Reshaping a nanobody against ferrous iron transport protein A

An arginine stood out at this site on bacterial ferrous iron transport protein A, projecting from a strand beside a patch of leucines and prolines, with an acidic loop and a helix nearby.

The target sequence was: MSGFVRHRPHRDEEGETNLAALAPGVAARVLHLYGGRELVTRLAALGFTPGTEVRVEQNFGRGPLIVNLRGTRLALGRRESGRVHVLPLE

The starting nanobody was: QVQLQESGGGLVQPGGSLRLSCIASGRTFSILAVGWFRQVPGKERTFVSGIFMDTGRTYYVNSVKGRFTISRDRAKNTVYLQMNSLKPEDTAVYYCAATLYGDYSRYWGQGTQVTVSS

A model of the two together, with the target as the first chain:
């Protein structure tokens, strides 16, 4: 049984990143969506639009994230979370 | 619906300074954030520094903290990157990029070459 991996104490680097890379409790503003037209349209329809604030509530390093998007909690797959580019606010 | 133009690149010795400018035109009132990115041949563009246009809050990758300063002049629709204590590893094409409220596209300038060598 290997007990490594997923032990990242926190992000040291400040700057543009994606939602999947944020630690729980971190708020951020959405800047940009990457992906094909269908994925971008779906993410935008969920409310991930430039300027929108989002907070990561749960991120275990694998599996979906739980995020709070303007007061609404939703589960977002890790692949989709990697396509939402943000700047951390806190 | 925004056009960006970088300037201020050039050749400089290690330890030197350069100031990059990113001038925006078009729907500039909608700009949420401006960032500086850099690209070395054969690699993808990487984030260097960013600024929110409404609050002025700034961001830097660790490798440039204390050496680079991003700032804005909203009256001139211009964002600057002051680069001090330049190192050969800072050699790259520098791009500015803008993100607008309500727009999923990112708008890029054409790039300006920065070369740090003795």
């Amino acid at each position: 049984m290997s007990g490594f991996v997923r032990h990242r104490p926190h992000r040291d680097e400040e700057g543009e990143t994606n939602l999947a890379a944020l630690a729980p409790g971190v708020a951020a503003r959405v800047l940009h969506l990457y992906g094909g037209r269908e994925l971008v349209t779906r993410l935008a329809a969920l409310g991930f639009t430039p300027g929108t604030e989002v907070r990561v509530e749960q991120n275990f390093g694998r599996g979906p994230l739980i995020v709070n998007l303007r007061g609404t909690r939703l589960a977002l797959g890790r692949r989709e979370s990697g396509r939402v580019h943000v700047l951390p606010l806190e | 619906q925004v056009q960006l133009q970088e300037s201020g690149g050039g050749l400089v010795q290690p330890g030197g300074s350069l100031r990059l400018s990113c001038i925006a035109s078009g729907r500039t009132f909608s700009i949420l954030a401006v960032g500086w990115f850099r690209q070395v041949p054969g690699k993808e563009r990487t984030f260097v520094s960013g600024i929110f246009m409404d609050t002025g809050r700034t961001y830097y990758v660790n490798s440039v903290k204390g050496r680079f300063t991003i700032s804005r002049d909203r009256a001139k629709n211009t964002v600057y990157l002051q680069m001090n204590s330049l190192k050969p590893e800072d050699t790259a094409v520098y791009y500015c990029a803008a993100t607008l409220y309500g727009d999923y596209s990112r708008y890029w300038g054409q790039g300006t070459q920065v070369t740090v060598s003795s």

Numbering runs sequentially along each chain, without an antibody scheme. All structures and binding effects here were computed, and only experiments could confirm them.

The first candidate combined Y59D, Y101F and G102D. In the binder's CDR2, Y59 had touched target G15, L87 and P88 and hydrogen-bonded to the P88 backbone. In CDR3, Y101 had hydrogen-bonded to that target arginine, R29, while G102 grazed target P50. Relative to the starting design, the trio was predicted to bind far worse, and it was dropped. No reliable pose emerged. Losing two hydrogen bonds may have hurt, but no substitution could be singled out.

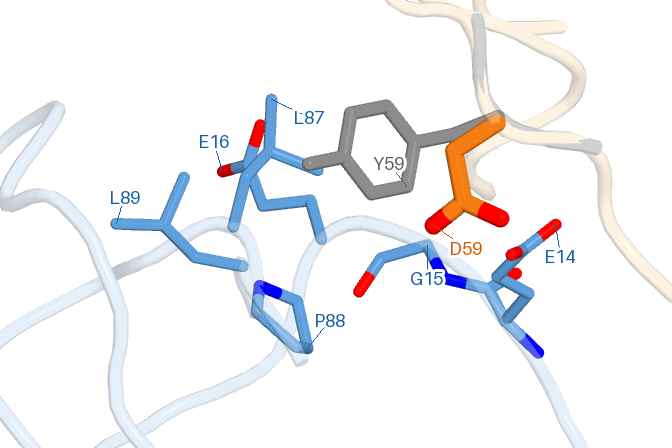
Y59D overlaid on the earlier pose, with the old side chain gray, the new one orange and target residues, including G15, L87 and P88, blue. In every panel, a dashed line is a polar contact in that particular model; only those that persist from model to model count as bonds in the text.

Next came L32W in CDR1, where the leucine had rested against target L31, P50 and G51. The predicted outcome for binding was a large decline, with no dependable pose. The indole was perhaps too bulky for that space.

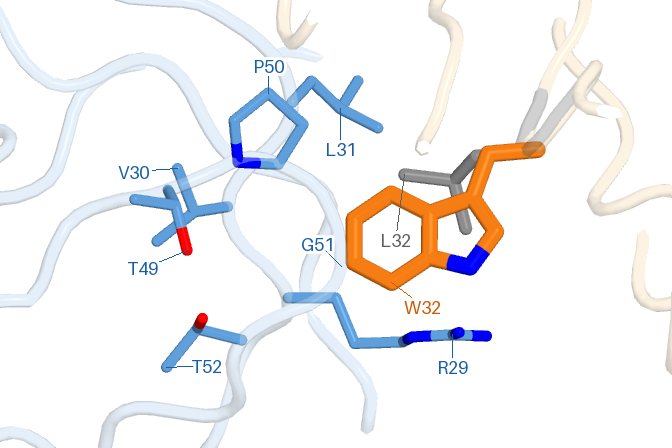
L32W overlaid on the earlier pose, near target L31, P50 and G51.

L32A shortened the same leucine. Predicted binding was severely impaired, again without a clear pose. Alanine presumably covered too little of the patch, so the two substitutions together suggested a need for intermediate size. L32 stayed.

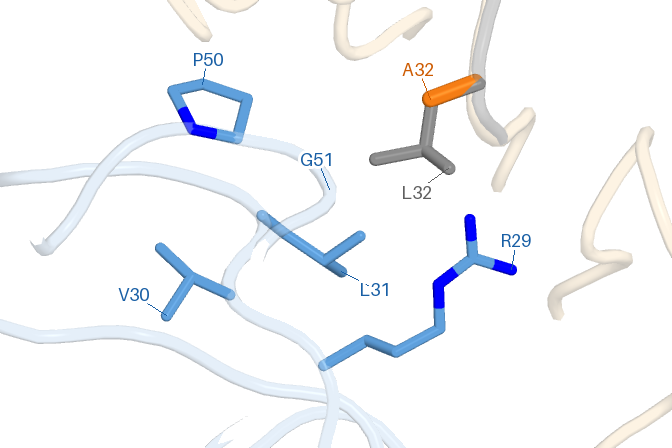
L32A overlaid on the earlier pose, near target L31, P50 and G51.

S105E replaced a CDR3 serine that had no persistent target contact. Relative to the working design, still the original, it was expected to bind better and was carried forward. The glutamate made no lasting contact either, but binder G102 gained a backbone hydrogen bond with target P50, and binder Y104 gained a hydrogen bond to target T49 while leaving V40. The benefit may have come indirectly, through the loop's shape.

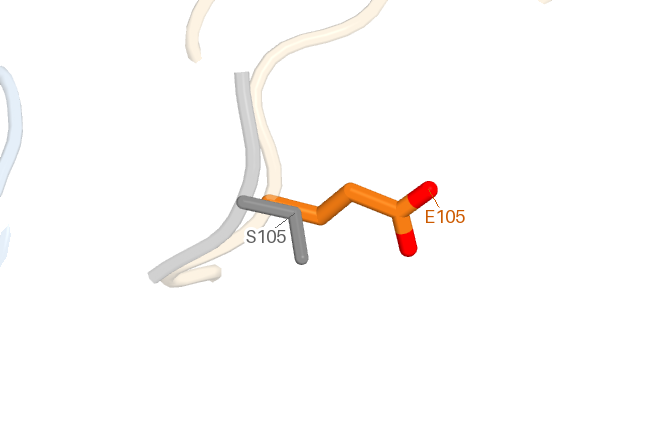
S105E, with no target residue close enough to draw.

D103I altered a CDR3 aspartate that only brushed target P50. The computed outcome was a decline in binding, so D103 remained. Isoleucine made equally little contact. Binder T99 picked up packing against target P50, but binder Y104 lost its bond to target T49, hinting at an unfavorable loop shift.

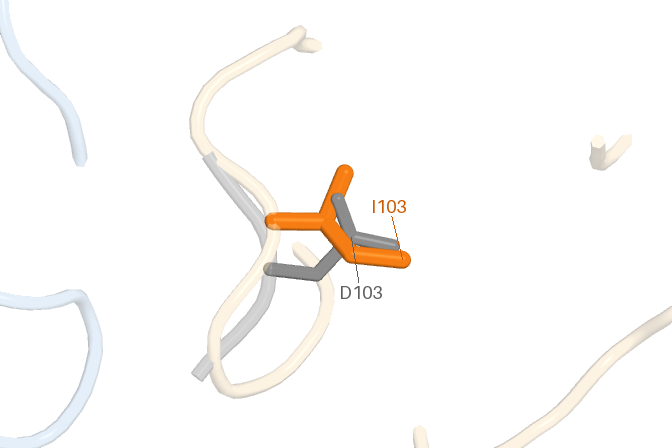
D103I, with no target residue within drawing range.

Y104L replaced a tyrosine that lay against target L33, A44, T49 and P50, with a hydrogen bond to T49 and a backbone one to H32. Predicted binding improved, and this became the working design. The leucine packed against only A44 on the target helix, while binder T99 gained contact with target P50. A smaller aliphatic group may have fitted more comfortably, though the contacts did not explain the gain.

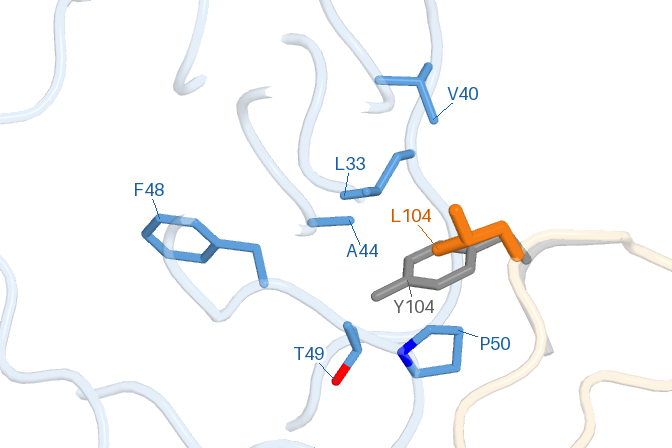
Y104L beside target L33, V40, A44, T49 and P50.

D54I changed the CDR2 aspartate that formed a salt bridge with target R29. Compared with the working design, it was predicted to bind far worse and was discarded. It could not be placed reliably, probably because isoleucine offered the arginine no countercharge.

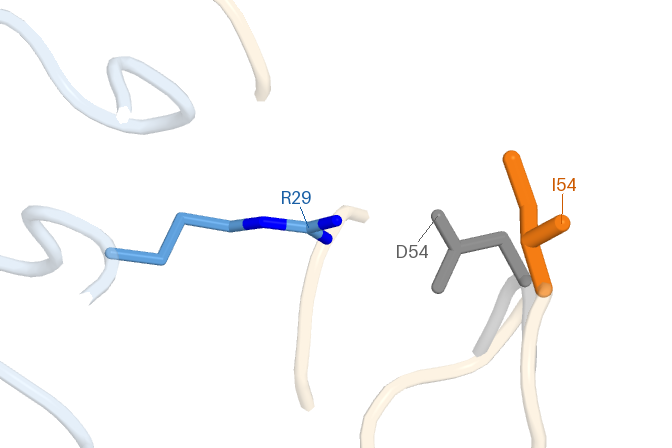
D54I overlaid on the earlier pose, beside target R29.

V34M, R57K and L104P came together. Binder V34 had no regular target contact, L104 touched target A44, and R57 lay against target L89 and E90, hydrogen-bonding to the former's backbone and salt-bridging to the latter. The modelled outcome was a steep decline in binding, and none was kept. M34 made no steady contact, K57 retained only the L89 packing, and P104 met target L33 and V40, with a backbone hydrogen bond to H32. Binder F52 lost target L89. Lost polar contacts or proline's rigidity could have contributed.

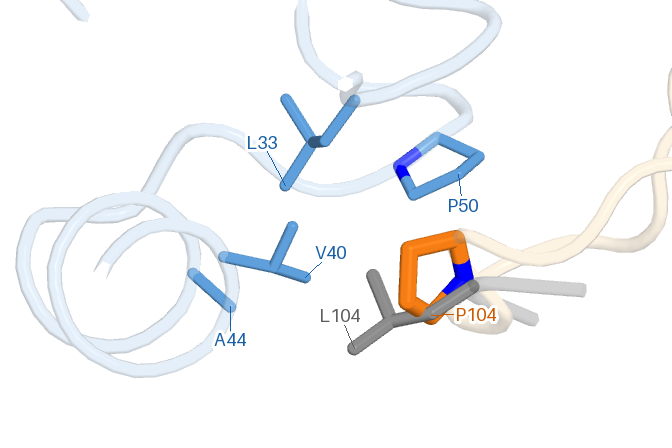
L104P beside target L33, V40, A44 and P50.

T99D put a charge where a CDR3 threonine had touched target L31 and P50. Predicted binding was greatly impaired, with no trustworthy pose, and T99 stayed. In these surroundings, a carboxylate may have been costly to bury.

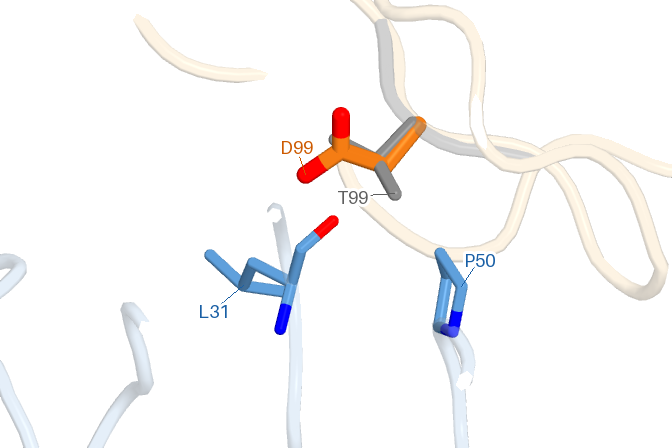
T99D overlaid on the earlier pose, near target L31 and P50.

Another candidate joined L32V and A33F with T99D. Binder L32 now touched target R29, L31, P50 and G51, A33 scarcely reached target L31, and T99 met target L31 and P50. Relative to the working design, the combination was expected to bind better, and all three were adopted. F33 covered target L31 and L87, D99 lay against L31, and V32 made only glancing contacts. Binder F52 traded target L89 for L31 and binder R106 gained a hydrogen bond to target Y34, while binder Y101 and G102 lost their respective contacts with target G51 and P50. Repacking around L31 plausibly accommodated an aspartate that had fared badly alone.

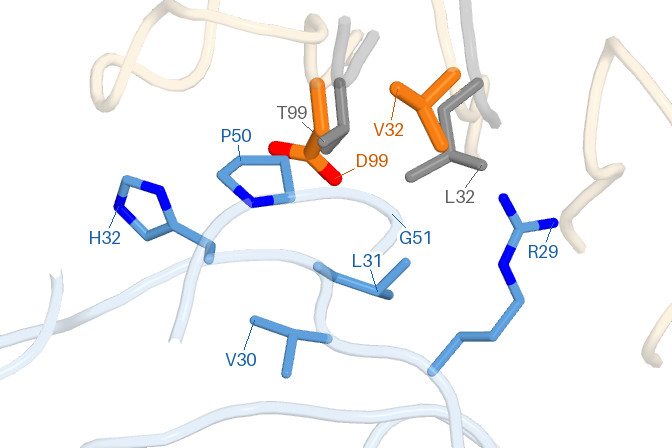
L32V and T99D near target R29, L31, P50 and G51.

The binder then received R106Y. This CDR3 arginine had formed a salt bridge with target E16, leaned on H32 and hydrogen-bonded to Y34. The predicted outcome was a large decline in binding, with no settled pose, so R106 stayed. Tyrosine presumably could not replace that polar network.

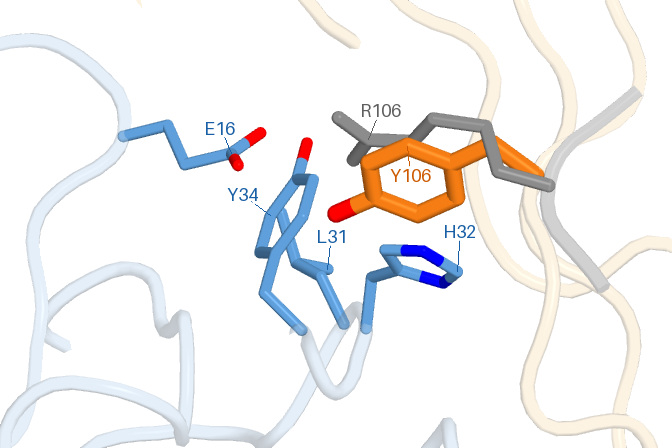
R106Y overlaid on the earlier pose, near target E16, H32 and Y34.

D54E, R57D and D99Y changed the binder's partners for target R29, L89 and L31, respectively. Computed binding was severely impaired, no reliable pose appeared, and the set was dropped. The longer acid, the reversed charge or the bulky ring could each have been responsible.

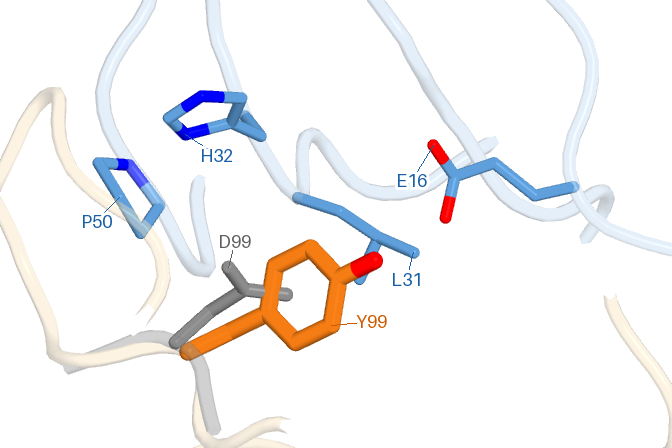
D99Y overlaid on the earlier pose, near target E16, L31, H32 and P50.

F33Y added a hydroxyl to the ring covering target L31 and L87. Relative to the working design, it was predicted to bind about the same, and F33 was retained. Tyrosine kept both contacts and added packing and a hydrogen bond with target E16, while binder R106 lost its bond to target Y34. Gain and loss may have cancelled.

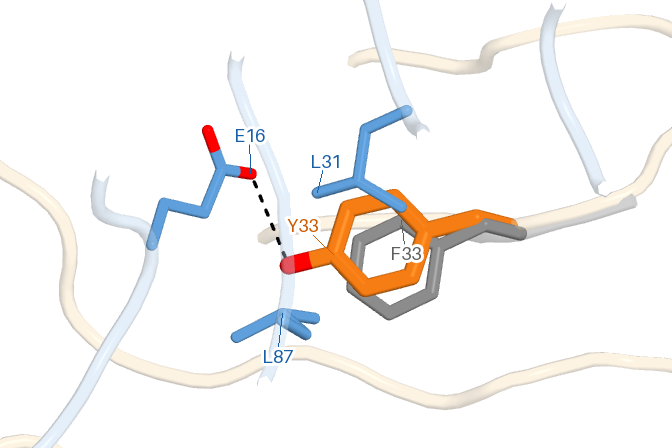
F33Y beside target E16, L31 and L87.

R57K was then made alone, at an arginine that lay along target L89 and bonded to its backbone. The predicted outcome for binding was essentially no change, and R57 stayed. Lysine kept the packing without the hydrogen bond, suggesting that the bond mattered little here.

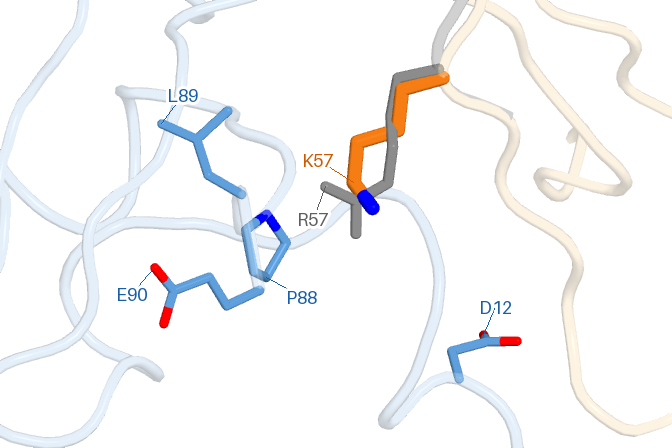
R57K near target D12, P88, L89 and E90.

F33A restored the original alanine in place of the ring against target L31 and L87. Modelled binding was greatly impaired, with no convincing pose, so F33 remained. This reversal implied that the ring was needed alongside binder V32 and D99, probably to fill the space over those leucines.

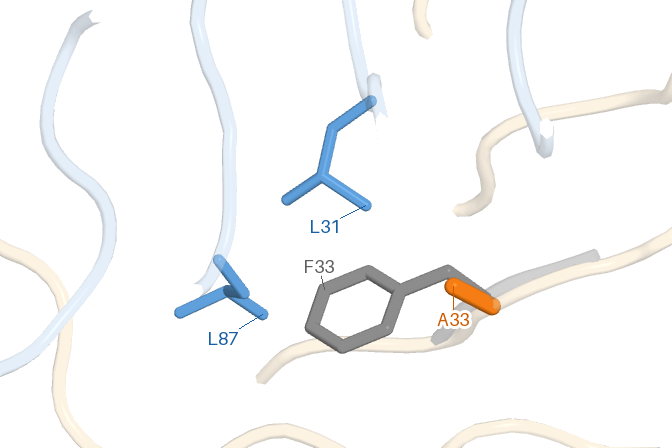
F33A overlaid on the earlier pose, beside target L31 and L87.

R57I, L100I and R106G were combined. Binder R57 had held target L89, L100 had skimmed target P50, and R106 had engaged target E16, H32 and Y34. Against the working design, this candidate was expected to bind far worse, lacked a clear pose and was rejected. Losing the R106 network was a plausible cause, though not an isolated one.

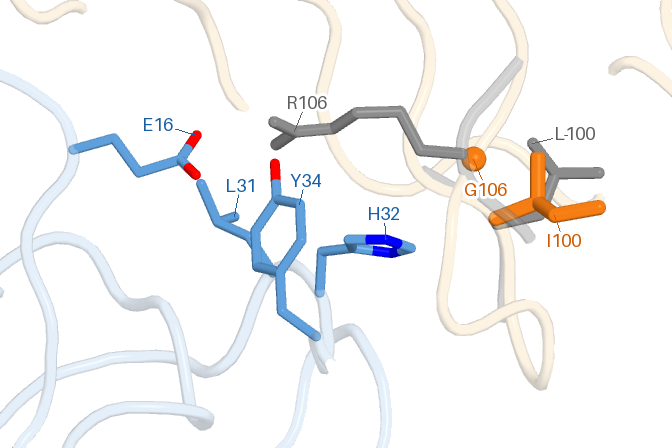
R106G and L100I overlaid on the earlier pose, near target E16, H32 and Y34.

F33V, F52E and R106K followed. Both binder phenylalanines had touched target L31 and L87, F52 also met R29, and R106 held target E16, H32 and Y34. The computed outcome was a large decline in binding, with no dependable pose, and none was adopted. Stripping two rings from the leucine patch likely hurt, but lysine's own effect remained unknown.

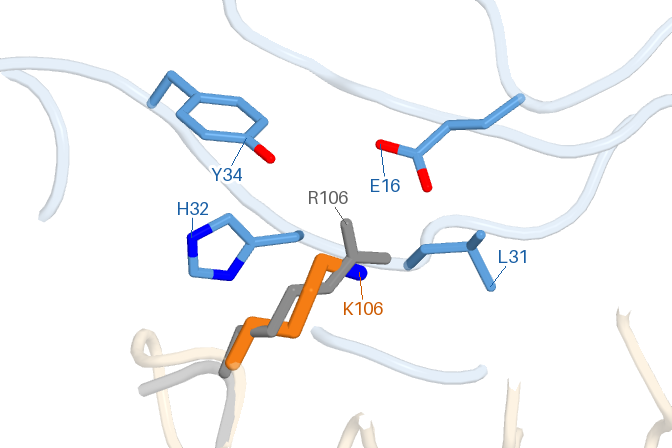
R106K overlaid on the earlier pose, near target E16, H32 and Y34.

The best design carried L32V, A33F, T99D, Y104L and S105E, and was predicted to bind far better than the start.

Its sequence was: QVQLQESGGGLVQPGGSLRLSCIASGRTFSIVFVGWFRQVPGKERTFVSGIFMDTGRTYYVNSVKGRFTISRDRAKNTVYLQMNSLKPEDTAVYYCAADLYGDLERYWGQGTQVTVSS

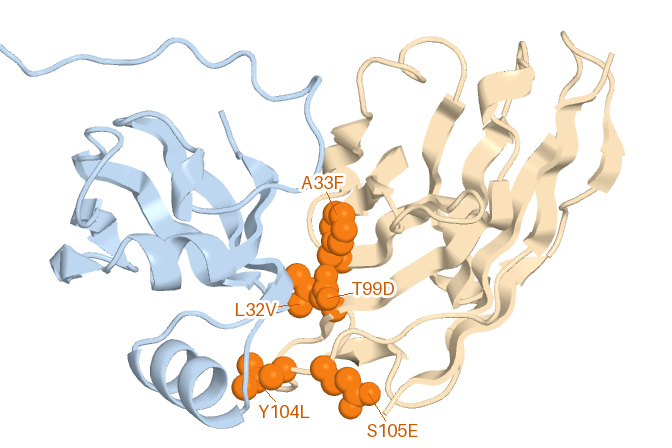
The final complex, with the target pale blue, the binder pale orange and side chains that differ from the start as orange spheres.

Overall, the predictions favored aromatic cover for target L31 and L87, from phenylalanine or tyrosine at binder position 33 alongside F52. They also favored complementary charges, with binder D54 facing target R29 and binder R106 facing target E16. Binder Y59 and Y101 supplied hydrogen bonds, though neither was tested alone. Position 57 accepted arginine or lysine, leucine was preferred to tyrosine at 104 by the target helix, and glutamate at 105 seemed to help indirectly.

The predictions argued against removing the charge at binder position 54 or 106, placing tryptophan or alanine at 32, or putting isoleucine at 103. Aspartate at 99 was favored only in company with V32 and F33, so those positions were best judged together.